User: The binder covers a largely helical surface of a Sel1 repeat family protein from Betaproteobacteria, where hydrophobic patches lie among charged side chains.

The target is MKPRTVFLALAVFASSVVQAAPDDTSCTPEAVAALDARASQGDFRAQFWRGTQLKMGECGAKDIERANSLFRQSAAQAFPPAVHVLGVILRRDGKDGEAIKYFEQSAQLGYQAGFADLGFTYGL

The starting binder is SWESLSKKEQFRIMIDEHYRILMKILQEMEEEAAESGSPEAAADAAEFRAVVDIDMKDLMDMLDRVD

Co-folded model of the target and the binder:
Amino acid sequence: MKPRTVFLALAVFASSVVQAAPDDTSCTPEAVAALDARASQGDFRAQFWRGTQLKMGECGAKDIERANSLFRQSAAQAFPPAVHVLGVILRRDGKDGEAIKYFEQSAQLGYQAGFADLGFTYGL
Amino acid sequence: SWESLSKKEQFRIMIDEHYRILMKILQEMEEEAAESGSPEAAADAAEFRAVVDIDMKDLMDMLDRVD
Repeated sequence: MKPRTVFLALAVFASSVVQAAPDDTSCTPEAVAALDARASQGDFRAQFWRGTQLKMGECGAKDIERANSLFRQSAAQAFPPAVHVLGVILRRDGKDGEAIKYFEQSAQLGYQAGFADLGFTYGL
Repeated sequence: SWESLSKKEQFRIMIDEHYRILMKILQEMEEEAAESGSPEAAADAAEFRAVVDIDMKDLMDMLDRVD
């Protein structure tokens, strides 16, 4: 019952599964290296935060191509913030139809920004 | 009036309204995290803030391209 077990864990998880990771926002060289290693190993939260650093130029130089690759890897694991960010990136690139699909997916995952960006994008 | 505004001005107003919506959501998430003391709620708010920053940066870049 893997899909129902995952869904039940997510439902129960409103209280238990997602861990705050203060190190994921730290800019020390050690924290950035650790975040990068976790992202390379497939950790979807690390992929999201490392992607954020690289896109925004936080804790170092921007690297948009690598940021986008990390966001795609995180979104492939259905991490809702990363799914939503793919929609944002696609809309910036003028790919509104594709962006809408990701905003719909983030809304279906319960992500709080999903409907707001759907409405905004349809208003373009 | 709305119709007398340039496309750039109209787009800027849409972005400002969108930002207000997202920031209201973020404020509610931050209040819930503070009230509950939950590390999970705090992580959710931090992740949402990062998403808002990315969204607004990209929308402002798009605005700069509007003639």

How do they fit together?

Reply: The binder's first helix lies against target Q112, A113, A116, D117, F120, G123 and L124. Its second runs from target R45, F48 and W49, past M56 and V85, to R91 and R92. All structures and changes in binding here are predicted, not measured.

User: The first trial changes the second helix: E to D at position 47, R to K at position 49 and K to S at position 57. Is this predicted to give the target a stronger partner?

Reply: Yes, a stronger one, and it becomes the working design. Binder D47 keeps the salt bridge to target R45, hydrogen-bonds to W49, and trades packing on F48, W49 and F79 for P81. Binder S57 still meets target M56 but removes a positive charge near K62 and R92, plausibly easing repulsion. Position 49 has no lasting contact either way. No edit can be credited alone.

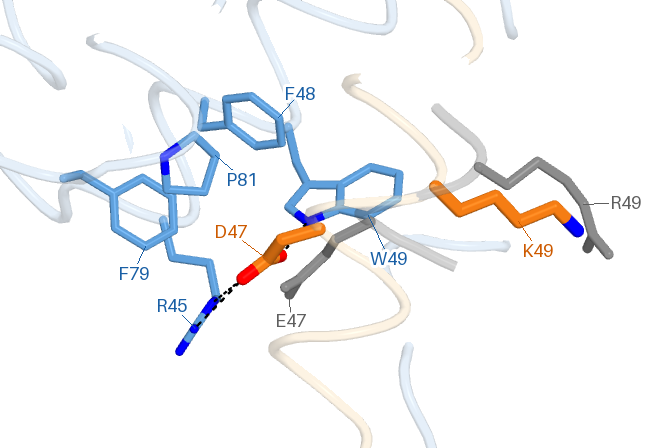
E to D at position 47 and R to K at position 49 near target R45, W49 and P81, with old side chains gray, new ones orange and target residues blue. Throughout, dashed lines are the polar contacts of just the one model drawn; the text counts only contacts that most of the models share.

User: With F to Y at position 11, P to L at position 39 and D to S at position 47, would predicted binding suffer?

Reply: Yes, badly. Binder F11, in the first helix, rests on target F120 and L124, whereas tyrosine only grazes L124. Serine at 47 loses the bonds to target R45 and W49, and position 39 stays off the interface. Either loss could be responsible.

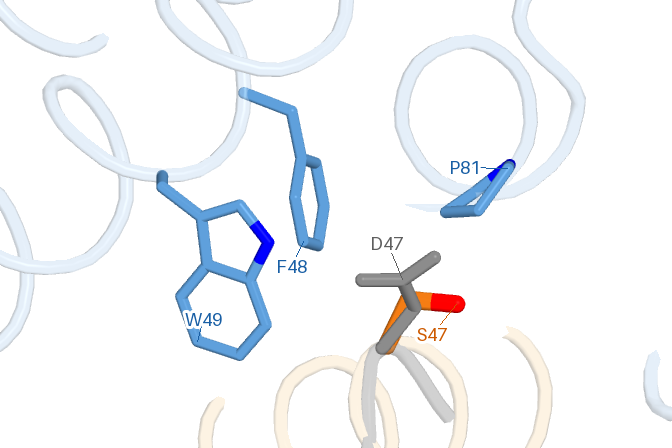
D to S at position 47, with target F48, W49 and P81.

User: Does M to W at position 62 make a better binder in the model?

Reply: No, a far worse one. Late in the second helix, methionine lies along target R91 and R92. Tryptophan meets L124 instead, and binder D61 loses its salt bridge to R92. A flexible chain seems to suit those arginines better than a bulky ring.

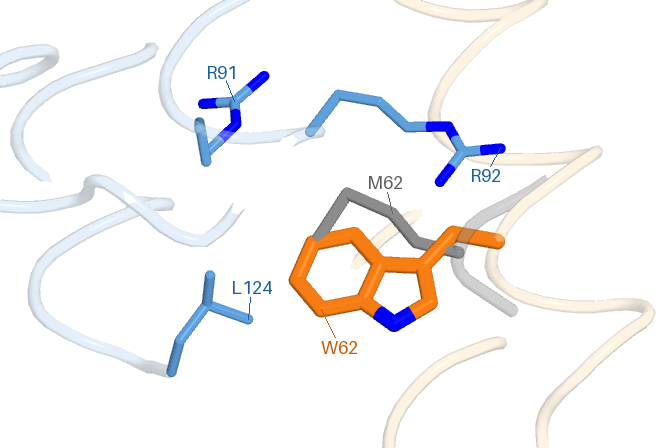
M to W at position 62, with target R91, R92 and L124.

User: Is D to Q at position 61 a predicted gain or loss?

Reply: Seemingly a large loss. Glutamine still hydrogen-bonds to target R92, but the salt bridge goes, as does the one from binder D58. That arginine apparently needs a negative partner here.

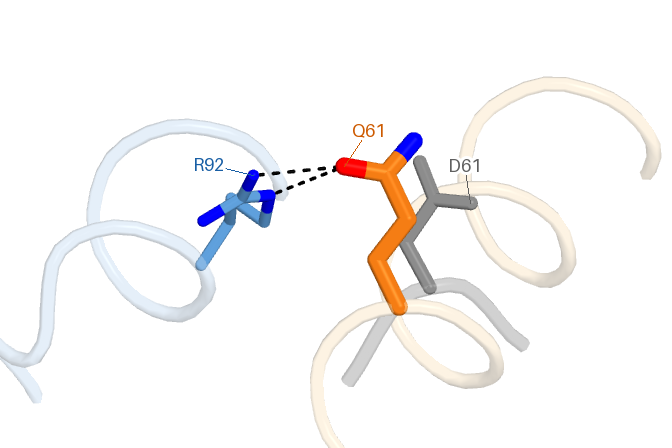
D to Q at position 61, with target R92.

User: Does E to F at position 28 strengthen modelled binding?

Reply: No, it gets much weaker. This first-helix glutamate only brushes target Q112, and phenylalanine finds no stable contact. The binder shifts and its I54 leaves target F71, though the contacts don't explain why.

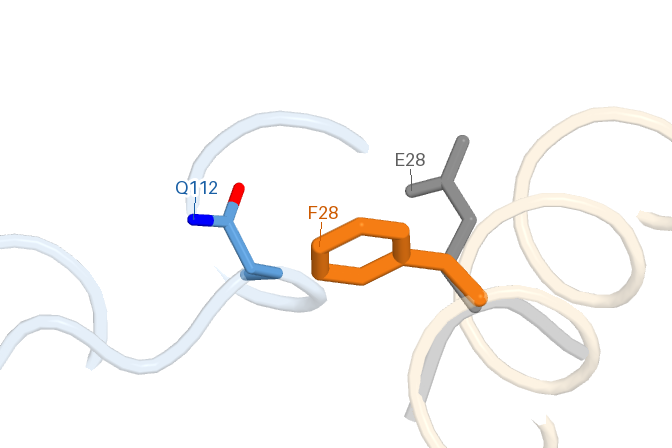
E to F at position 28, with target Q112.

User: Where do H to F at position 18, I to Y at position 25 and L to I at position 59 land relative to the working design?

Reply: Far below it in the prediction, with no reliable placement on the target. In the working design, binder H18 sits against target A116, D117 and F120, I25 against Q112, and L59 against F120. Phenylalanine cannot make histidine's hydrogen bond to D117, but that is only one possible cause.

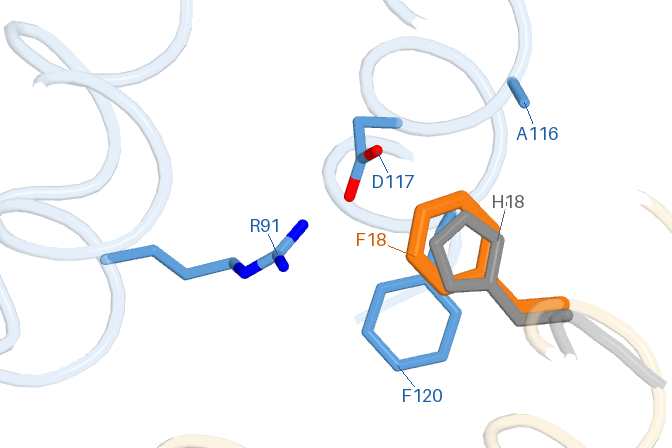
H to F at position 18, overlaid on the earlier pose, with target A116, D117 and F120.

User: Should M to W at position 14, F to R at position 48 and L to A at position 59 give the target a stronger partner?

Reply: No, a much weaker one is predicted, with no trustworthy pose. Binder M14 and L59 normally share target F120, while binder F48 lies on Y111 and A113. Adding bulk, introducing charge and shortening a side chain could each spoil this hydrophobic packing.

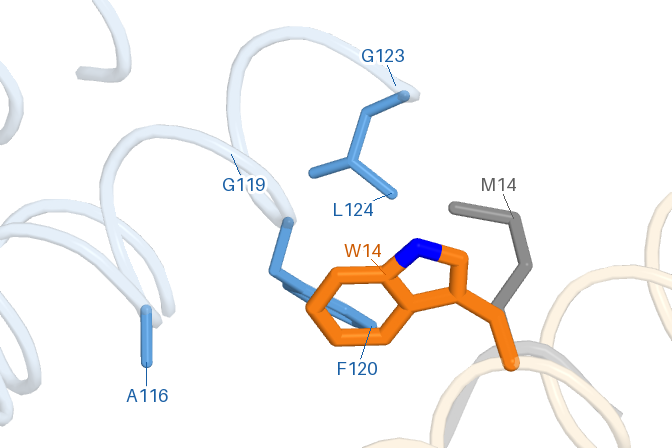
M to W at position 14, overlaid on the earlier pose, with target F120, G123 and L124.

User: With D to P at position 47, would computed binding suffer?

Reply: Yes, greatly. Proline nestles against target F48, W49 and P81 but cannot supply aspartate's bonds to R45 and W49, and it may strain the helix. As with serine, packing does not appear to replace those polar contacts.

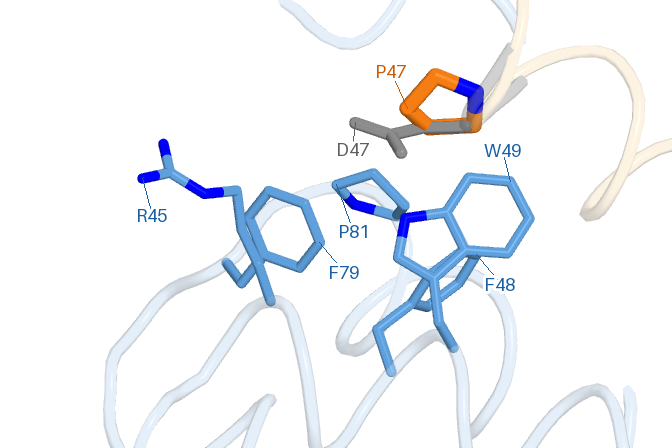
D to P at position 47, with target R45, F48, W49 and P81.

User: Do L to V at position 22, D to W at position 44 and I to G at position 54 make a better binder?

Reply: No, the prediction is far worse, and the pose is uncertain. Binder L22 only skims the target, but D44 pairs with target R45, and I54 sits among T52, K55, M56, F71 and V85. Removing that charge and emptying that pocket are both plausible causes.

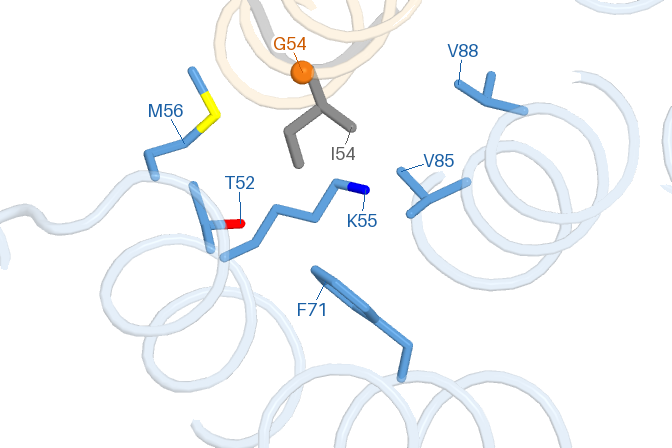
I to G at position 54, overlaid on the earlier pose, with target T52, M56, F71 and V85.

User: Is M to Y at position 14 an expected gain or loss?

Reply: Seemingly a loss. Tyrosine keeps methionine's contacts with target F120, G123 and L124, and adds hydrogen bonding to the backbone of G119 and F120. The contacts don't account for the drop, though a rigid ring may fit less comfortably.

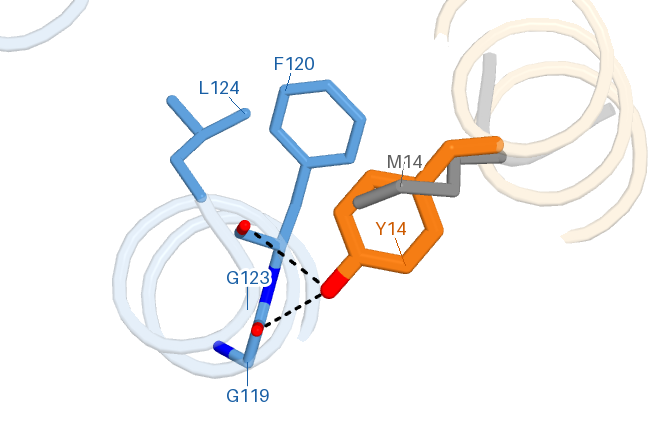
M to Y at position 14, with target G119, F120, G123 and L124.

User: Does D to K at position 53 strengthen predicted binding?

Reply: Yes, it does, and it joins the working design. This second-helix aspartate hardly reaches target M56. Lysine lies against M56 and forms a salt bridge with E58 in a target loop, so both its length and its charge probably help.

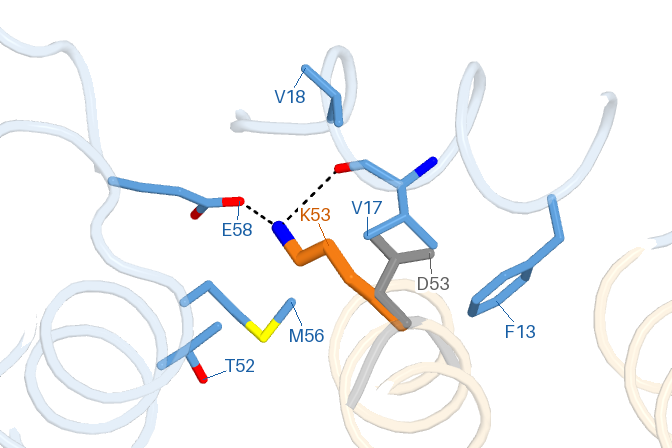
D to K at position 53, with target M56 and E58.

User: Where does A to G at position 50 land in the prediction?

Reply: Below the working design. Alanine's methyl group rests on target F48 and W49, while glycine only grazes F48 and T52. Binder K53 also slips off target M56. Lost packing and a floppier helix may both contribute.

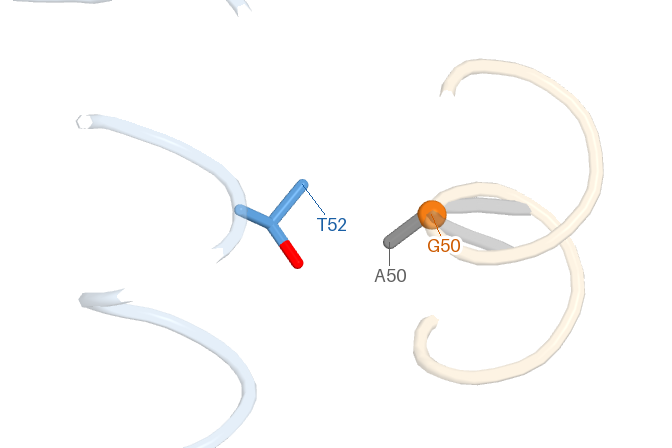
A to G at position 50, with target T52.

User: Would D to E at position 47, V to T at position 51 and R to F at position 65 give the target a stronger partner?

Reply: No, a far weaker one is predicted, without a dependable pose. Binder V51 normally sits among target F48, P81, H84, V85 and Y111, where threonine's hydroxyl may be unwelcome. The edits also replace binder D47, bonded to target R45 and W49, and R65, bonded to R92's backbone. The starting design docks with E47, so that edit alone seems an unlikely explanation.

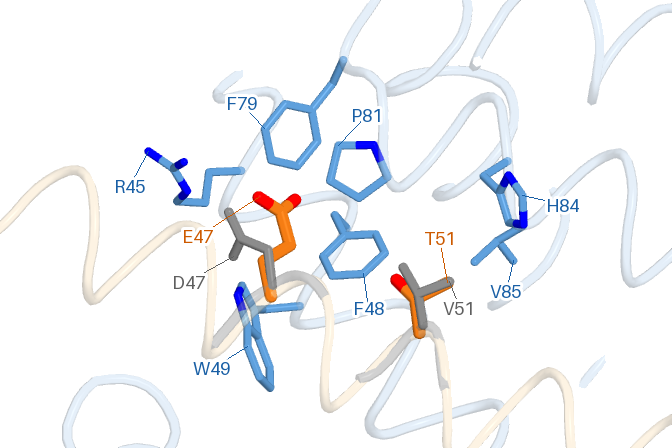
V to T at position 51 and D to E at position 47, overlaid on the earlier pose, with target R45, F48, P81 and V85.

User: With D to E at position 55, would modelled binding suffer?

Reply: No, it would improve, and the working design takes this edit. Both acids touch target V88, pair with R91 and sit near the negative D117, while binder V51 now loses target Y111. The contacts don't explain the gain, though a longer chain might meet R91 at a better angle.

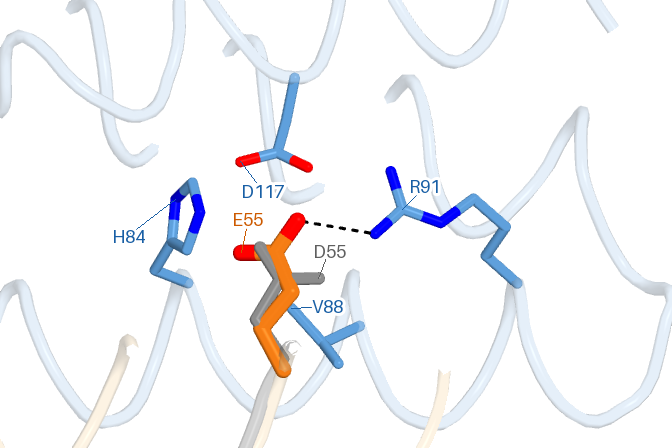
D to E at position 55, with target V88, R91 and D117.

User: Do I to V at position 15, L to W at position 22 and D to Q at position 61 make a better binder?

Reply: No, a much worse one by prediction. Binder V15 stays on target F120, and W22 presses on A113, which leucine only brushes. Binder V51 loses target H84, and Q61 again gives up the R92 salt bridge. That last edit is costly alone, so the other two remain hard to judge.

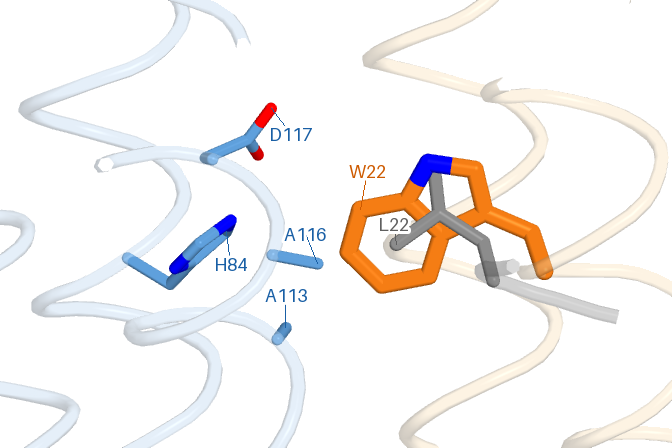
L to W at position 22, with target H84, A113, A116 and D117.

User: Is I to R at position 54 a computed gain or loss?

Reply: Seemingly a heavy loss, with no convincing pose. Isoleucine fills the largely hydrophobic pocket around target M56, F71 and V85. Arginine would probably bury a positive charge there, close to target K55.

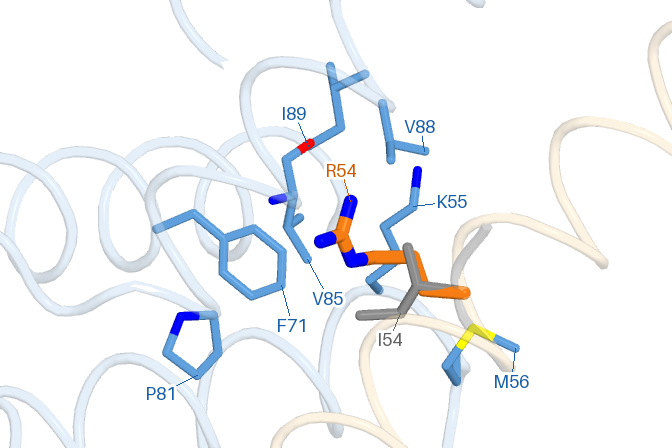
I to R at position 54, overlaid on the earlier pose, with target K55, M56, F71 and V85.

User: Does R to Q at position 65 strengthen predicted binding?

Reply: No, it stays about the same, so the working design keeps R65. Near the binder's end, this arginine hydrogen-bonds to the backbone of target R92 but also sits near its positive charge. Glutamine drops both interactions, which may cancel out.

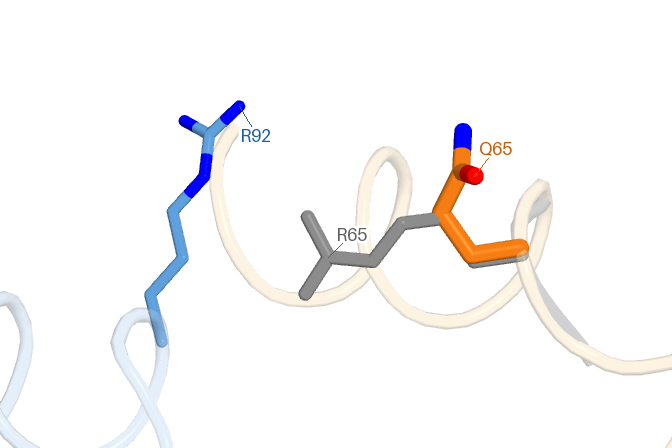
R to Q at position 65, with target R92.

User: Where do M to K at position 14, K to S at position 24 and E to Q at position 30 land in the prediction?

Reply: Far below the working design. Lysine loses methionine's hold on target F120, G123 and L124, and the binder shifts, pulling its I15 off F120 and breaking the bond from its H18 to D117. Binder Q30 newly reaches the backbone of target P22, while position 24 stays clear. Charge on a hydrophobic patch is the likeliest cause, though it isn't isolated.

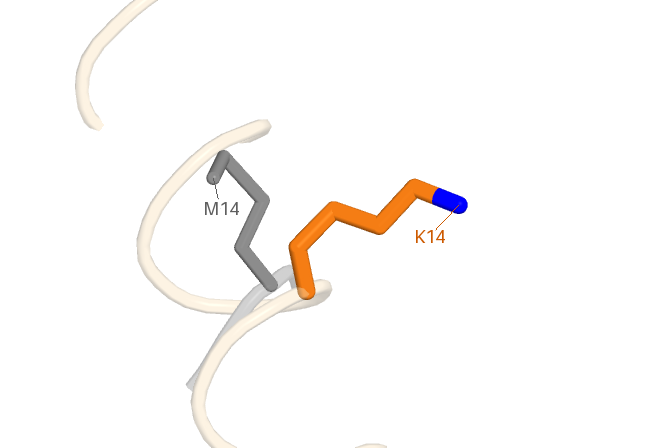
M to K at position 14, with no target residue near enough to draw.

User: Is E to R at position 40 expected to give the target a stronger partner?

Reply: No, an equivalent one, so E40 stays. Neither side chain at this second-helix position holds a contact with the target, which probably explains why reversing the charge matters little.

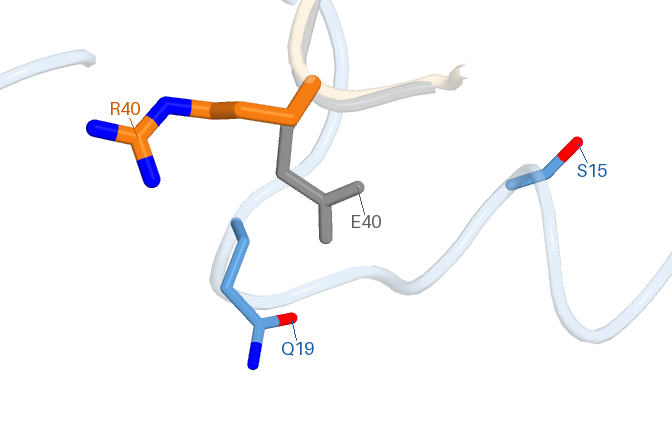
E to R at position 40, with target S15 and Q19.

User: Which design is best overall, and what does this target want?

Reply: The best carries D47, K49, K53, E55 and S57, and is predicted to bind far better than the start, with a confidently modelled interface.

Its sequence is SWESLSKKEQFRIMIDEHYRILMKILQEMEEEAAESGSPEAAADAADFKAVVKIEMSDLMDMLDRVD

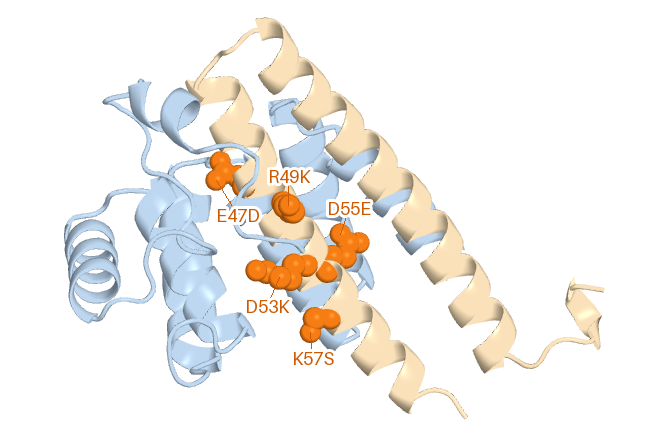
The whole final complex, with the target pale blue, the binder pale orange and side chains that differ from the start as orange spheres.

The predictions favor hydrophobic side chains framed by matched charges. Binder I54 fills the pocket at target M56, F71 and V85, A50 and V51 cover the patch around target F48, and binder F48 meets Y111 and A113. Binder F11, M14, I15 and L59 surround target F120, with H18 hydrogen-bonded to D117, although only position 14 is tested alone in that group.

For the target's arginines, the predictions favor acids: binder D44 and D47 for R45, E55 for R91, and D58 and D61 for R92, with a flexible M62 alongside. Binder K53 complements target E58, and a neutral residue at 57 may avoid repulsion.

They disfavor positive charge at binder position 54, glycine at 50, proline at 47, loss of the acid at 61, and large aromatic rings at 14, 28 or 62. Positions 40 and 65 appear more forgiving.